# Editing a minibinder against bacterial 6-phospho-beta-glucosidase

The target was a bacterial 6-phospho-beta-glucosidase.

Target sequence: MRYSTLASFPKDFFWGGSTSAYQVEGAWNEDGKGPSVIDMRASYPEGTTDFKVASDHYHRYKEDVKMFAEMGLKAYRFSIAWTRIIPDGDGEINQKGIEFYHSLIDELRRYGIEPIVTMYHFDLPHALQVKGGWSNRGTVDAFERYAEVLFKEYGQKVKKLADH

Starting minibinder: MKEIKKLIDELIENIKRYSKNRTDRMLEYVEKLKREAREYLKSPEGGRELLRKLQRIVIVAFPGLSPEEVNRFARRVLKIIERELSQ

Structure prediction before any mutation:
């Protein structure tokens, strides 16, 4: 509750569209990112490997942000990939993942696009899934530590940082 | 190209509820893509780039669609474009 004050969205925030990390980022195992349950599901040939590559927003985010600006976006909602920040879901922080989302947020703000950040969108770290996932209390504790990292890093940069 | 325009107008109609200014700039962007579509479709790489841009348009035009719905809609638009340019 402390880190999630849900005001009703103004109409213009819904104009921005919404993505999740696994939908657009690709780069599923680059720059220290660990695997999520979504990354591990892509074991079959057709369709499933698309999430590992996706549309490569991770490398092409500046181009994408420029495109959103050209289309007149005033807000853009995206999720942070937990395993890009904390590859094993708990423990060590991956600084390259931290820097990616700083760069994305900075690029959005440079174009006057309000970032609306979601901390999690169904991409549970694989390392936590094998320990029972959300059935394990340790996963809840790990999420709380992850959320603390995100608020420390991005809480002053964005008006909205929420767990859904 | 009439069917393509019709589908793109449907995309824009969904946006109209939310912003007039957004609609105008979206139309400009869509018209740019229509003019460039034949060039994009000369290669598999170009087709993938066109699809990528269509996905971004669908995200903006239909806030609240799931990732799978975005992909399906964008692929549907691409198929219509391909059919109309081949005729």

Every structure and every effect on binding described here came from computation, not experiment.

## Round 1: S19L, R25E and M26R

Together, S19L, R25E and M26R were predicted to be severely damaging. In the parent sequence, loop residue Ser19 grazed the target's Trp15. On helix 2, Arg25 hydrogen-bonded to the target backbone at Ala69 and Glu70, and Met26 lay against target Met71. The variant had no reliable pose, perhaps because it put an acid beside backbone carbonyls and a charge against a greasy methionine.

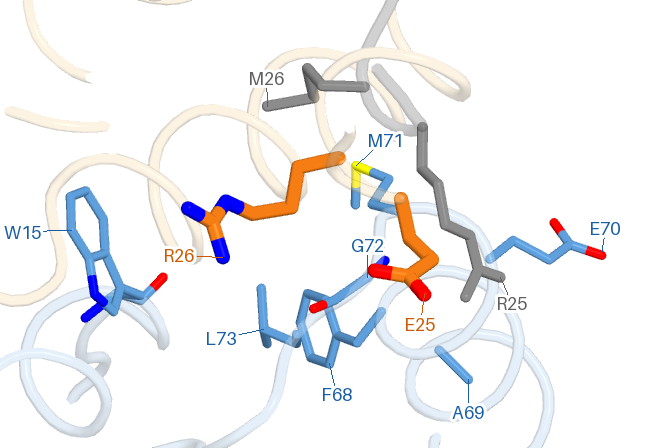
R25E and M26R laid onto the parent's pose near target Glu70, Met71 and Gly72, with old side chains gray, new ones orange and target residues blue. Here and below, any dashes link polar atoms that lie close in one sampled model; the text goes by what most predictions agree on, which may be fewer bonds.

## Round 2: Y18W and R75K

The pairing of Y18W with R75K was computed to be unfavorable. Tyr18, on helix 1, had rested on the target's Trp15, while Arg75, on helix 4, only skimmed target Asp50. A larger ring may have fitted poorly, but the variant's placement was too uncertain to tell.

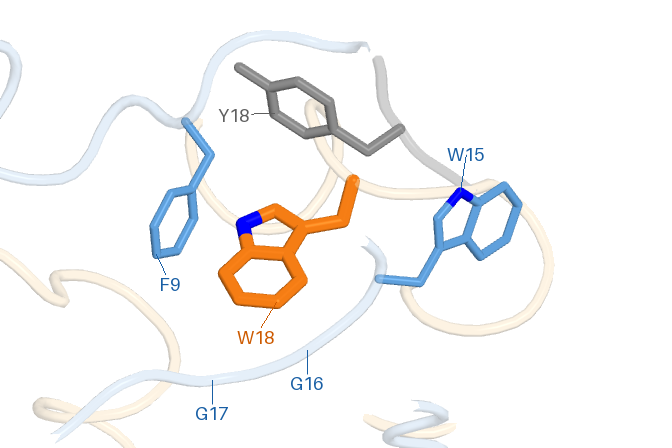
Y18W beside target Phe9 and Trp15.

## Round 3: I57K and I59Q

Two helix 3 edits, I57K and I59Q, were computed to be strongly unfavorable. Ile57 had brushed the target's Met71, and Ile59 had packed against target Gly17 and Thr19. No dependable complex emerged. Polar side chains are costly to bury without partners, which could explain the loss.

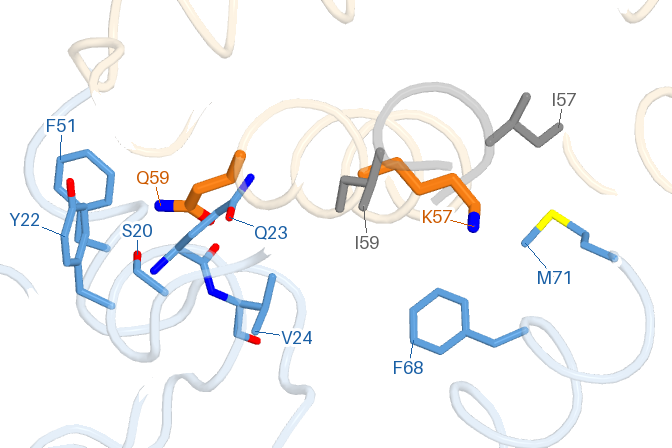
I59Q and I57K laid onto the parent's pose, with target Tyr22, Phe68 and Met71.

## Round 4: Y18E, R25K and Y29F

Heavy damage was predicted for Y18E, R25K and Y29F. The first replaced the ring lying on target Trp15 with an acid, the second shortened the binder's backbone-binding arginine, and the third removed a hydroxyl from the helix 2 ring covering target Met67 and Met71. Without a trustworthy pose, their effects could not be separated.

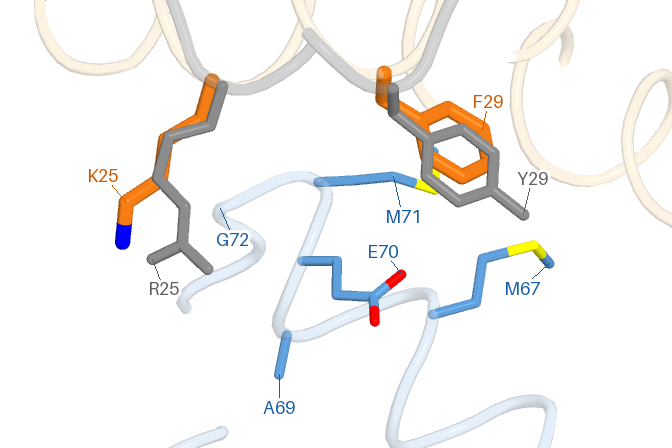
R25K and Y29F near target Met67, Glu70 and Met71.

## Round 5: R25F and Y29E

R25F with Y29E was predicted to be highly damaging, and the binding geometry was left unresolved. Phenylalanine could not donate the hydrogen bonds that the binder's Arg25 had made. Glutamate at 29 probably made a poor cover for the target's two methionines, especially with target Glu70 nearby.

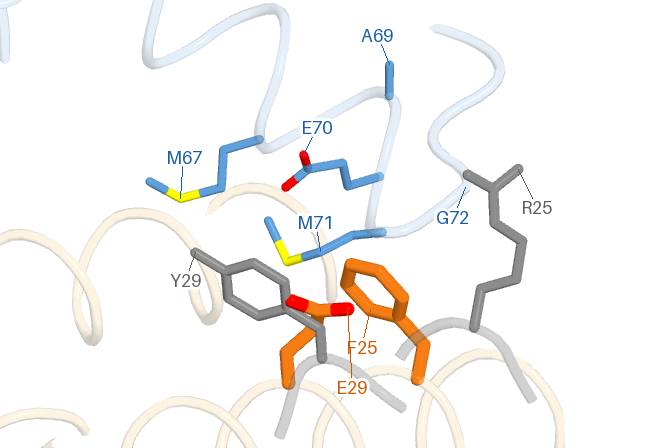
R25F and Y29E laid onto the parent's pose by target Met67, Glu70 and Met71.

## Round 6: Y29E, Q55M and E68L

Combining Y29E, Q55M and E68L was also computed to be very unfavorable. Gln55 on helix 3 had made only glancing contact with target Ser55, as had Glu68 on helix 4 with target Tyr22 and Phe51. No pose was convincing. Suspicion fell on Y29E, which again removed an aromatic contact, though it was never tested alone.

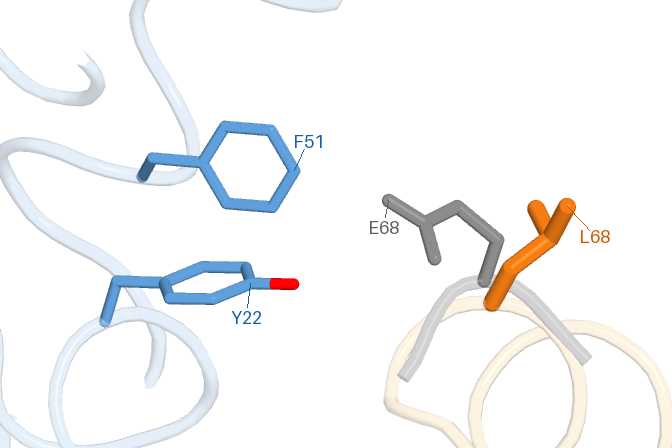
E68L laid onto the parent's pose beside target Tyr22 and Phe51.

## Round 7: R25K, Y29F and F73R

R25K, Y29F and F73R were computed to be favorable, and all three entered the parent sequence. Lys25 gave up the arginine's backbone hydrogen bonds and touched only target Gly72. Phe29 kept both target methionines and added Glu70. Position 73, on helix 4, had no lasting target contact before or after. Elsewhere, binder Tyr18 lost its packing on target Trp15, and binder Arg22 its hydrogen bond to that residue's backbone.

These contacts did not readily explain the gain. Round 4 had shared two of the edits, so the difference lay in keeping Tyr18, adding Arg73, or both.

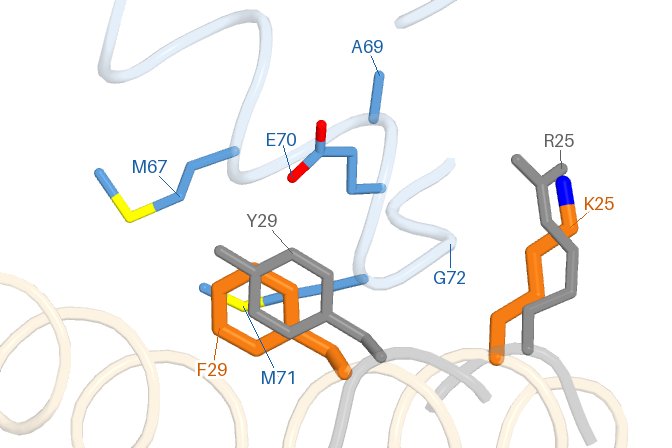
R25K and Y29F with target Met67, Glu70, Met71 and Gly72.

## Round 8: Y18F, R56K and A61G

Against the new parent sequence, Y18F, R56K and A61G were predicted to be severely damaging. Neither Tyr18 nor Ala61 had been in consistent contact, but Arg56 on helix 3 had salt-bridged target Asp64 and packed on Met67 and Phe68. The variant could not be placed reliably. Lysine lacks arginine's broad, flat tip, and glycine may also have loosened helix 3.

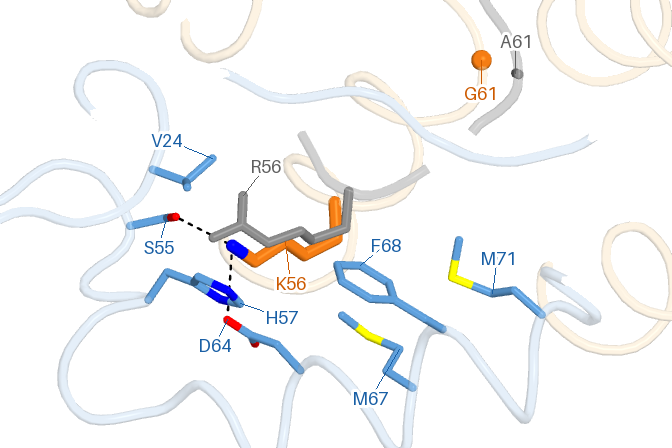
R56K and A61G near target Asp64, Met67 and Phe68.

## Round 9: R52K, Q55N and S66W

The effect of R52K, Q55N and S66W was computed to be sharply unfavorable. Arg52, on helix 3, had paired with target Asp64 and hydrogen-bonded to the backbone of Ala54 and Ser55. Binder Gln55 had rested on target Phe51, and loop residue Ser66 had grazed target Gln23. No clear pose survived, possibly because lysine could not span the arginine's several partners.

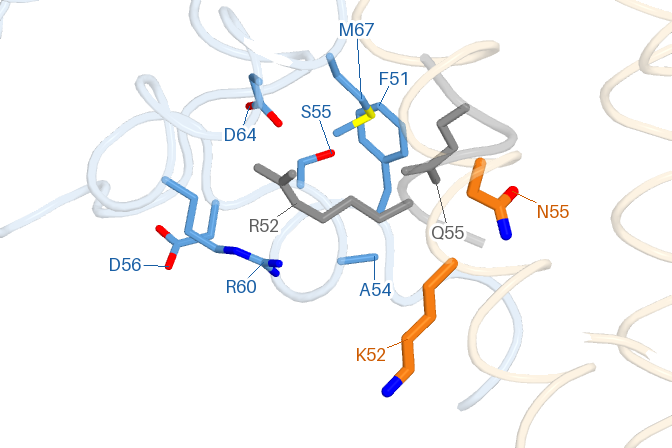
R52K and Q55N laid onto the parent's pose by target Phe51, Ser55 and Asp64.

## Round 10: K53R, R56S and A61R

K53R, R56S and A61R, all on helix 3, were predicted to do major damage. Lys53 had leaned on target Met67, while Ala61 had no regular partner. Serine at 56 was uncharged and probably too short to reach target Asp64 or Phe68. The arginines added elsewhere did not secure a credible pose.

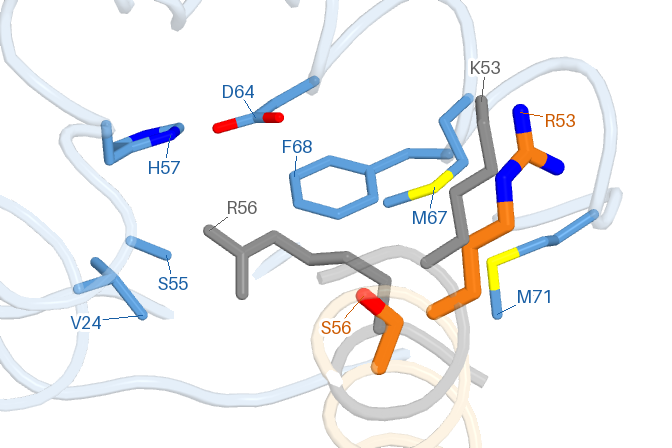
R56S and K53R near target Asp64, Met67 and Phe68.

## Round 11: R22E, R52K and R56V

A strongly unfavorable result was computed for R22E, R52K and R56V. Arg22, on helix 2, had packed on target Trp15, and the other two arginines had shared target Asp64. Replacing both of the aspartate's partners plausibly cost the binder an anchor, although the new contacts remained unknown.

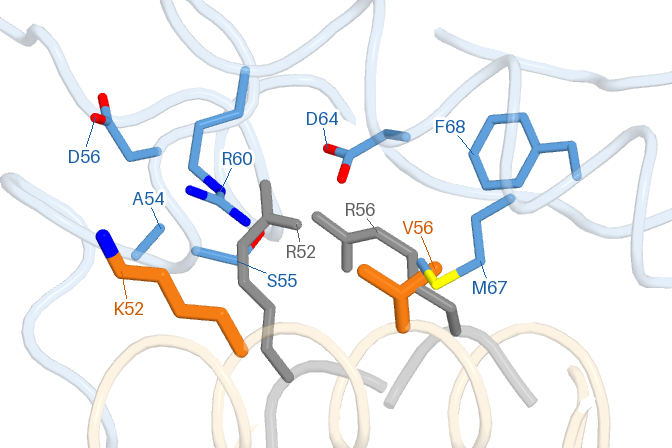
R52K and R56V around target Arg60 and Asp64.

## Round 12: R52T and G64K

R52T plus G64K was predicted to be very damaging, with no settled pose. The binder's loop residue Gly64 had not engaged the target steadily, so the obvious loss was Arg52's salt bridge and hydrogen bonding, which a short threonine was unlikely to reproduce. Replacing glycine might also have strained the loop.

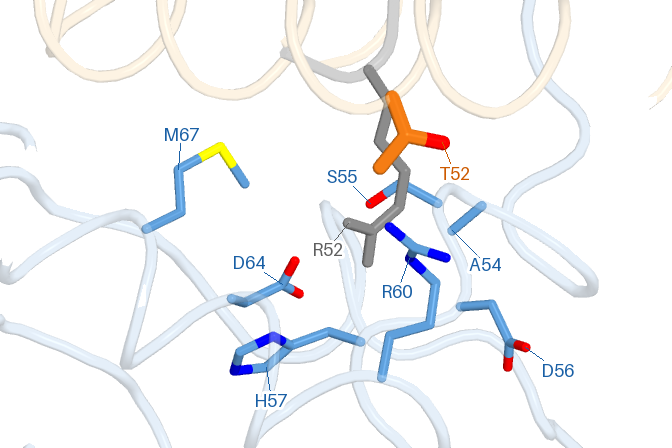
R52T with target Ala54, Ser55 and Asp64.

## Round 13: F29L, R52E and R75S

F29L, R52E and R75S were computed to be deeply unfavorable. Leucine offered less surface than the ring covering target Met67 and Met71, and Arg75 had been marginal. Glutamate at 52 might have attracted target Arg60, but would have faced Asp64 with a like charge. No pose was firm enough to check this.

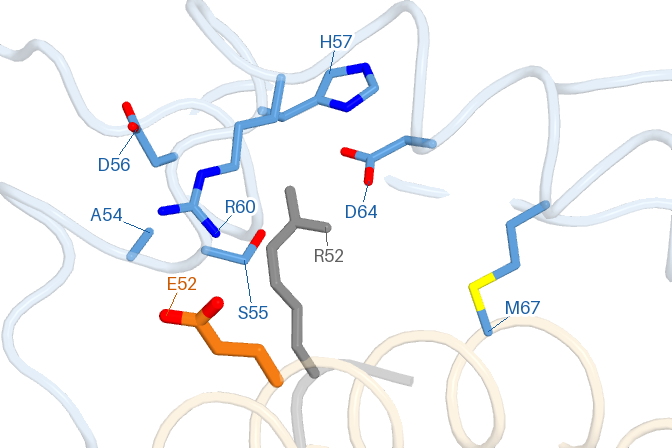
R52E near target Arg60 and Asp64.

## Round 14: R22F, T23A and G47E

R22F, T23A and G47E were predicted to be advantageous and were carried forward. Where Arg22 had packed on target Trp15, Phe22 lay against Met71, Gly72 and Leu73, a largely nonpolar surface suited to a ring. Positions 23 (helix 2) and 47 (helix 3) made no stable target contacts in either version. The new packing was a plausible cause, but alanine and glutamate also favor helices more than the residues they replaced.

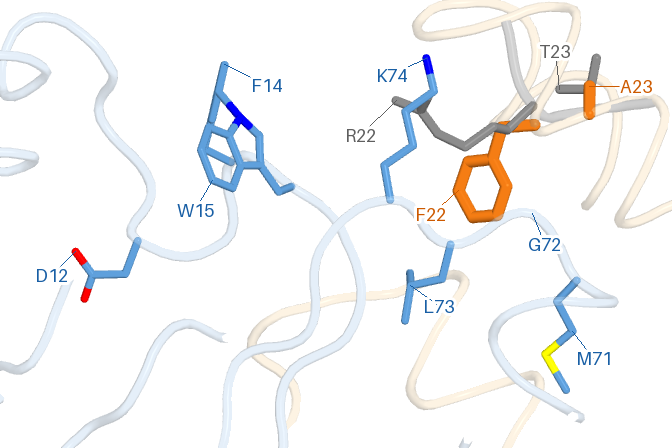
R22F and T23A near target Trp15, Met71, Gly72 and Leu73.

## Round 15: K25F and L51R

The prediction for K25F with L51R was severely damaging. Lys25 had sat on target Gly72, while Leu51, on helix 3, had scarcely reached target Asp50. As in round 5, a variant with phenylalanine at 25 lacked a reliable pose. A rigid ring may not suit this spot, though other edits accompanied it both times.

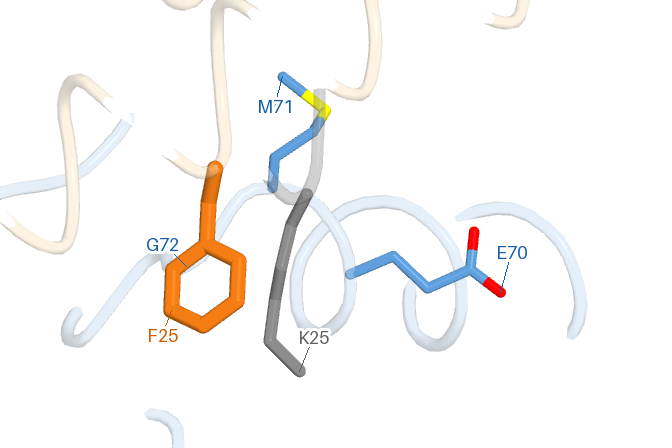
K25F beside target Glu70, Met71 and Gly72.

## Round 16: N21E and I57V

N21E and I57V were computed to be favorable, and both joined the parent sequence. On helix 2, Asn21 had no steady partner, whereas Glu21 formed a salt bridge with target Lys74. Val57 packed on target Met71, which isoleucine had only brushed. Either could have helped. The gain came even though binder Lys25 now sat near the like-charged Lys74, Arg52 lost target Ala54, and binder Asn71 lost target Phe51.

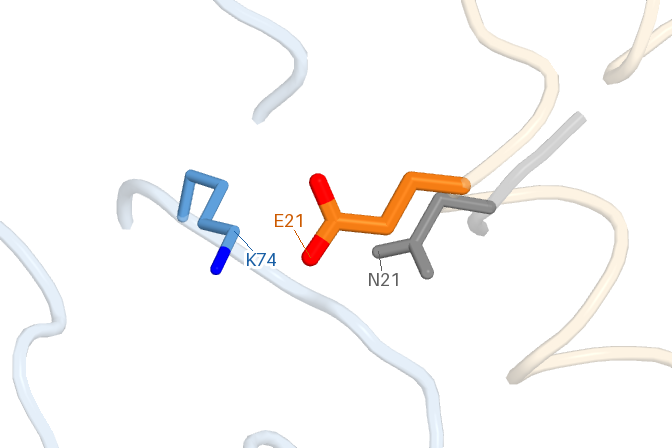
N21E and target Lys74.

## Round 17: F22Q and R52Y

F22Q with R52Y was computed to be unfavorable, so neither was kept. Phe22 had by now been covering target Trp15, Met71 and Gly72. Glutamine lost Met71 but gained a hydrogen bond to the Gly72 backbone. Tyr52 packed more widely than arginine, reaching target Ala54 and Met67, but traded the Asp64 salt bridge for a hydrogen bond and dropped the one to Ser55. The added contacts apparently did not repay the lost charge pairing and nonpolar cover.

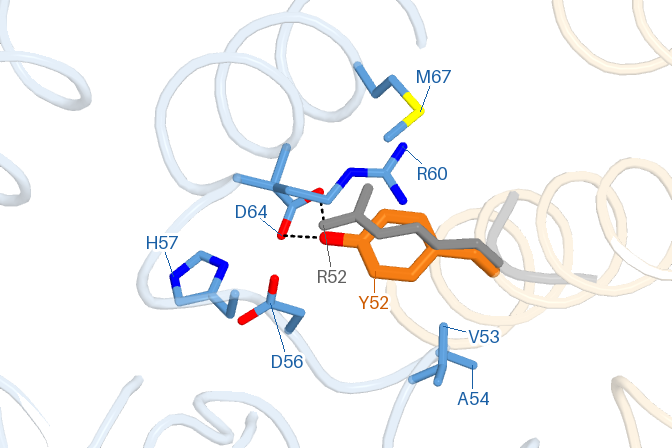
R52Y among target Ala54, Arg60, Asp64 and Met67.

## Round 18: K25R, F29M and R56K

K25R, F29M and R56K were predicted to be heavily damaging. Arg25 added packing on target Met71, Met29 kept the phenylalanine's partners, and Lys56 retained the arginine's, including the Asp64 salt bridge. The pose shifted, and binder Lys53 gained a salt bridge with target Glu63. The contacts alone did not explain the drop, though R56K had also featured in the loss of round 8.

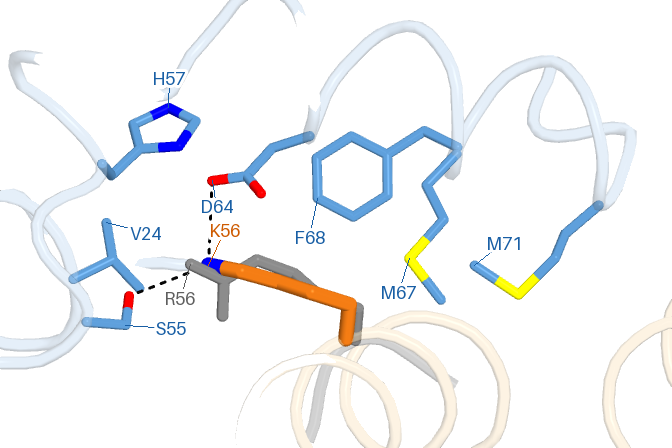
R56K with target Ser55, Asp64, Met67 and Phe68.

## The final design

The best design was the one from round 16, carrying N21E, R22F, T23A, R25K, Y29F, G47E, I57V and F73R. It was predicted to bind far better than the start, with a confidently modelled interface.

Final sequence: MKEIKKLIDELIENIKRYSKEFADKMLEFVEKLKREAREYLKSPEGERELLRKLQRVVIVAFPGLSPEEVNRRARRVLKIIERELSQ

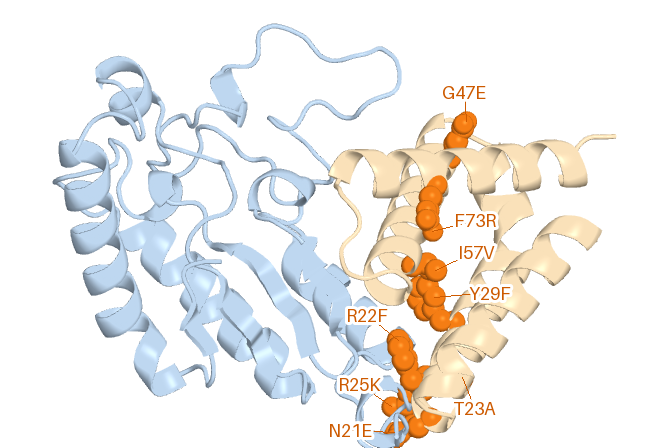
The final complex, with the target pale blue, the binder pale orange and side chains that differ from the start as orange spheres.

## What this target wants from a binder

The predictions favored nonpolar cover for the target's Met67, Phe68, Met71 and Leu73, supplied by binder Phe22, Met26, Phe29, Val57 and Val60. On either side, binder Tyr18 and Phe22 met target Trp15, binder Ile59 met target Thr19, and binder Pro67 met target Tyr22, Gln23 and Phe51.

They also favored arginines at binder positions 52 and 56, both paired with target Asp64. Every variant that replaced either fared worse, even with lysine. Acids at binder positions 21 and 49 matched target Lys74 and Arg60, and a flexible lysine was accommodated at 25.

The changes to avoid, by these predictions, were removing those arginines, replacing Tyr18, putting a ring at 25, and making positions 26, 29, 57 or 59 charged or polar. Because edits always came in groups, these preferences remained inferences about individual positions.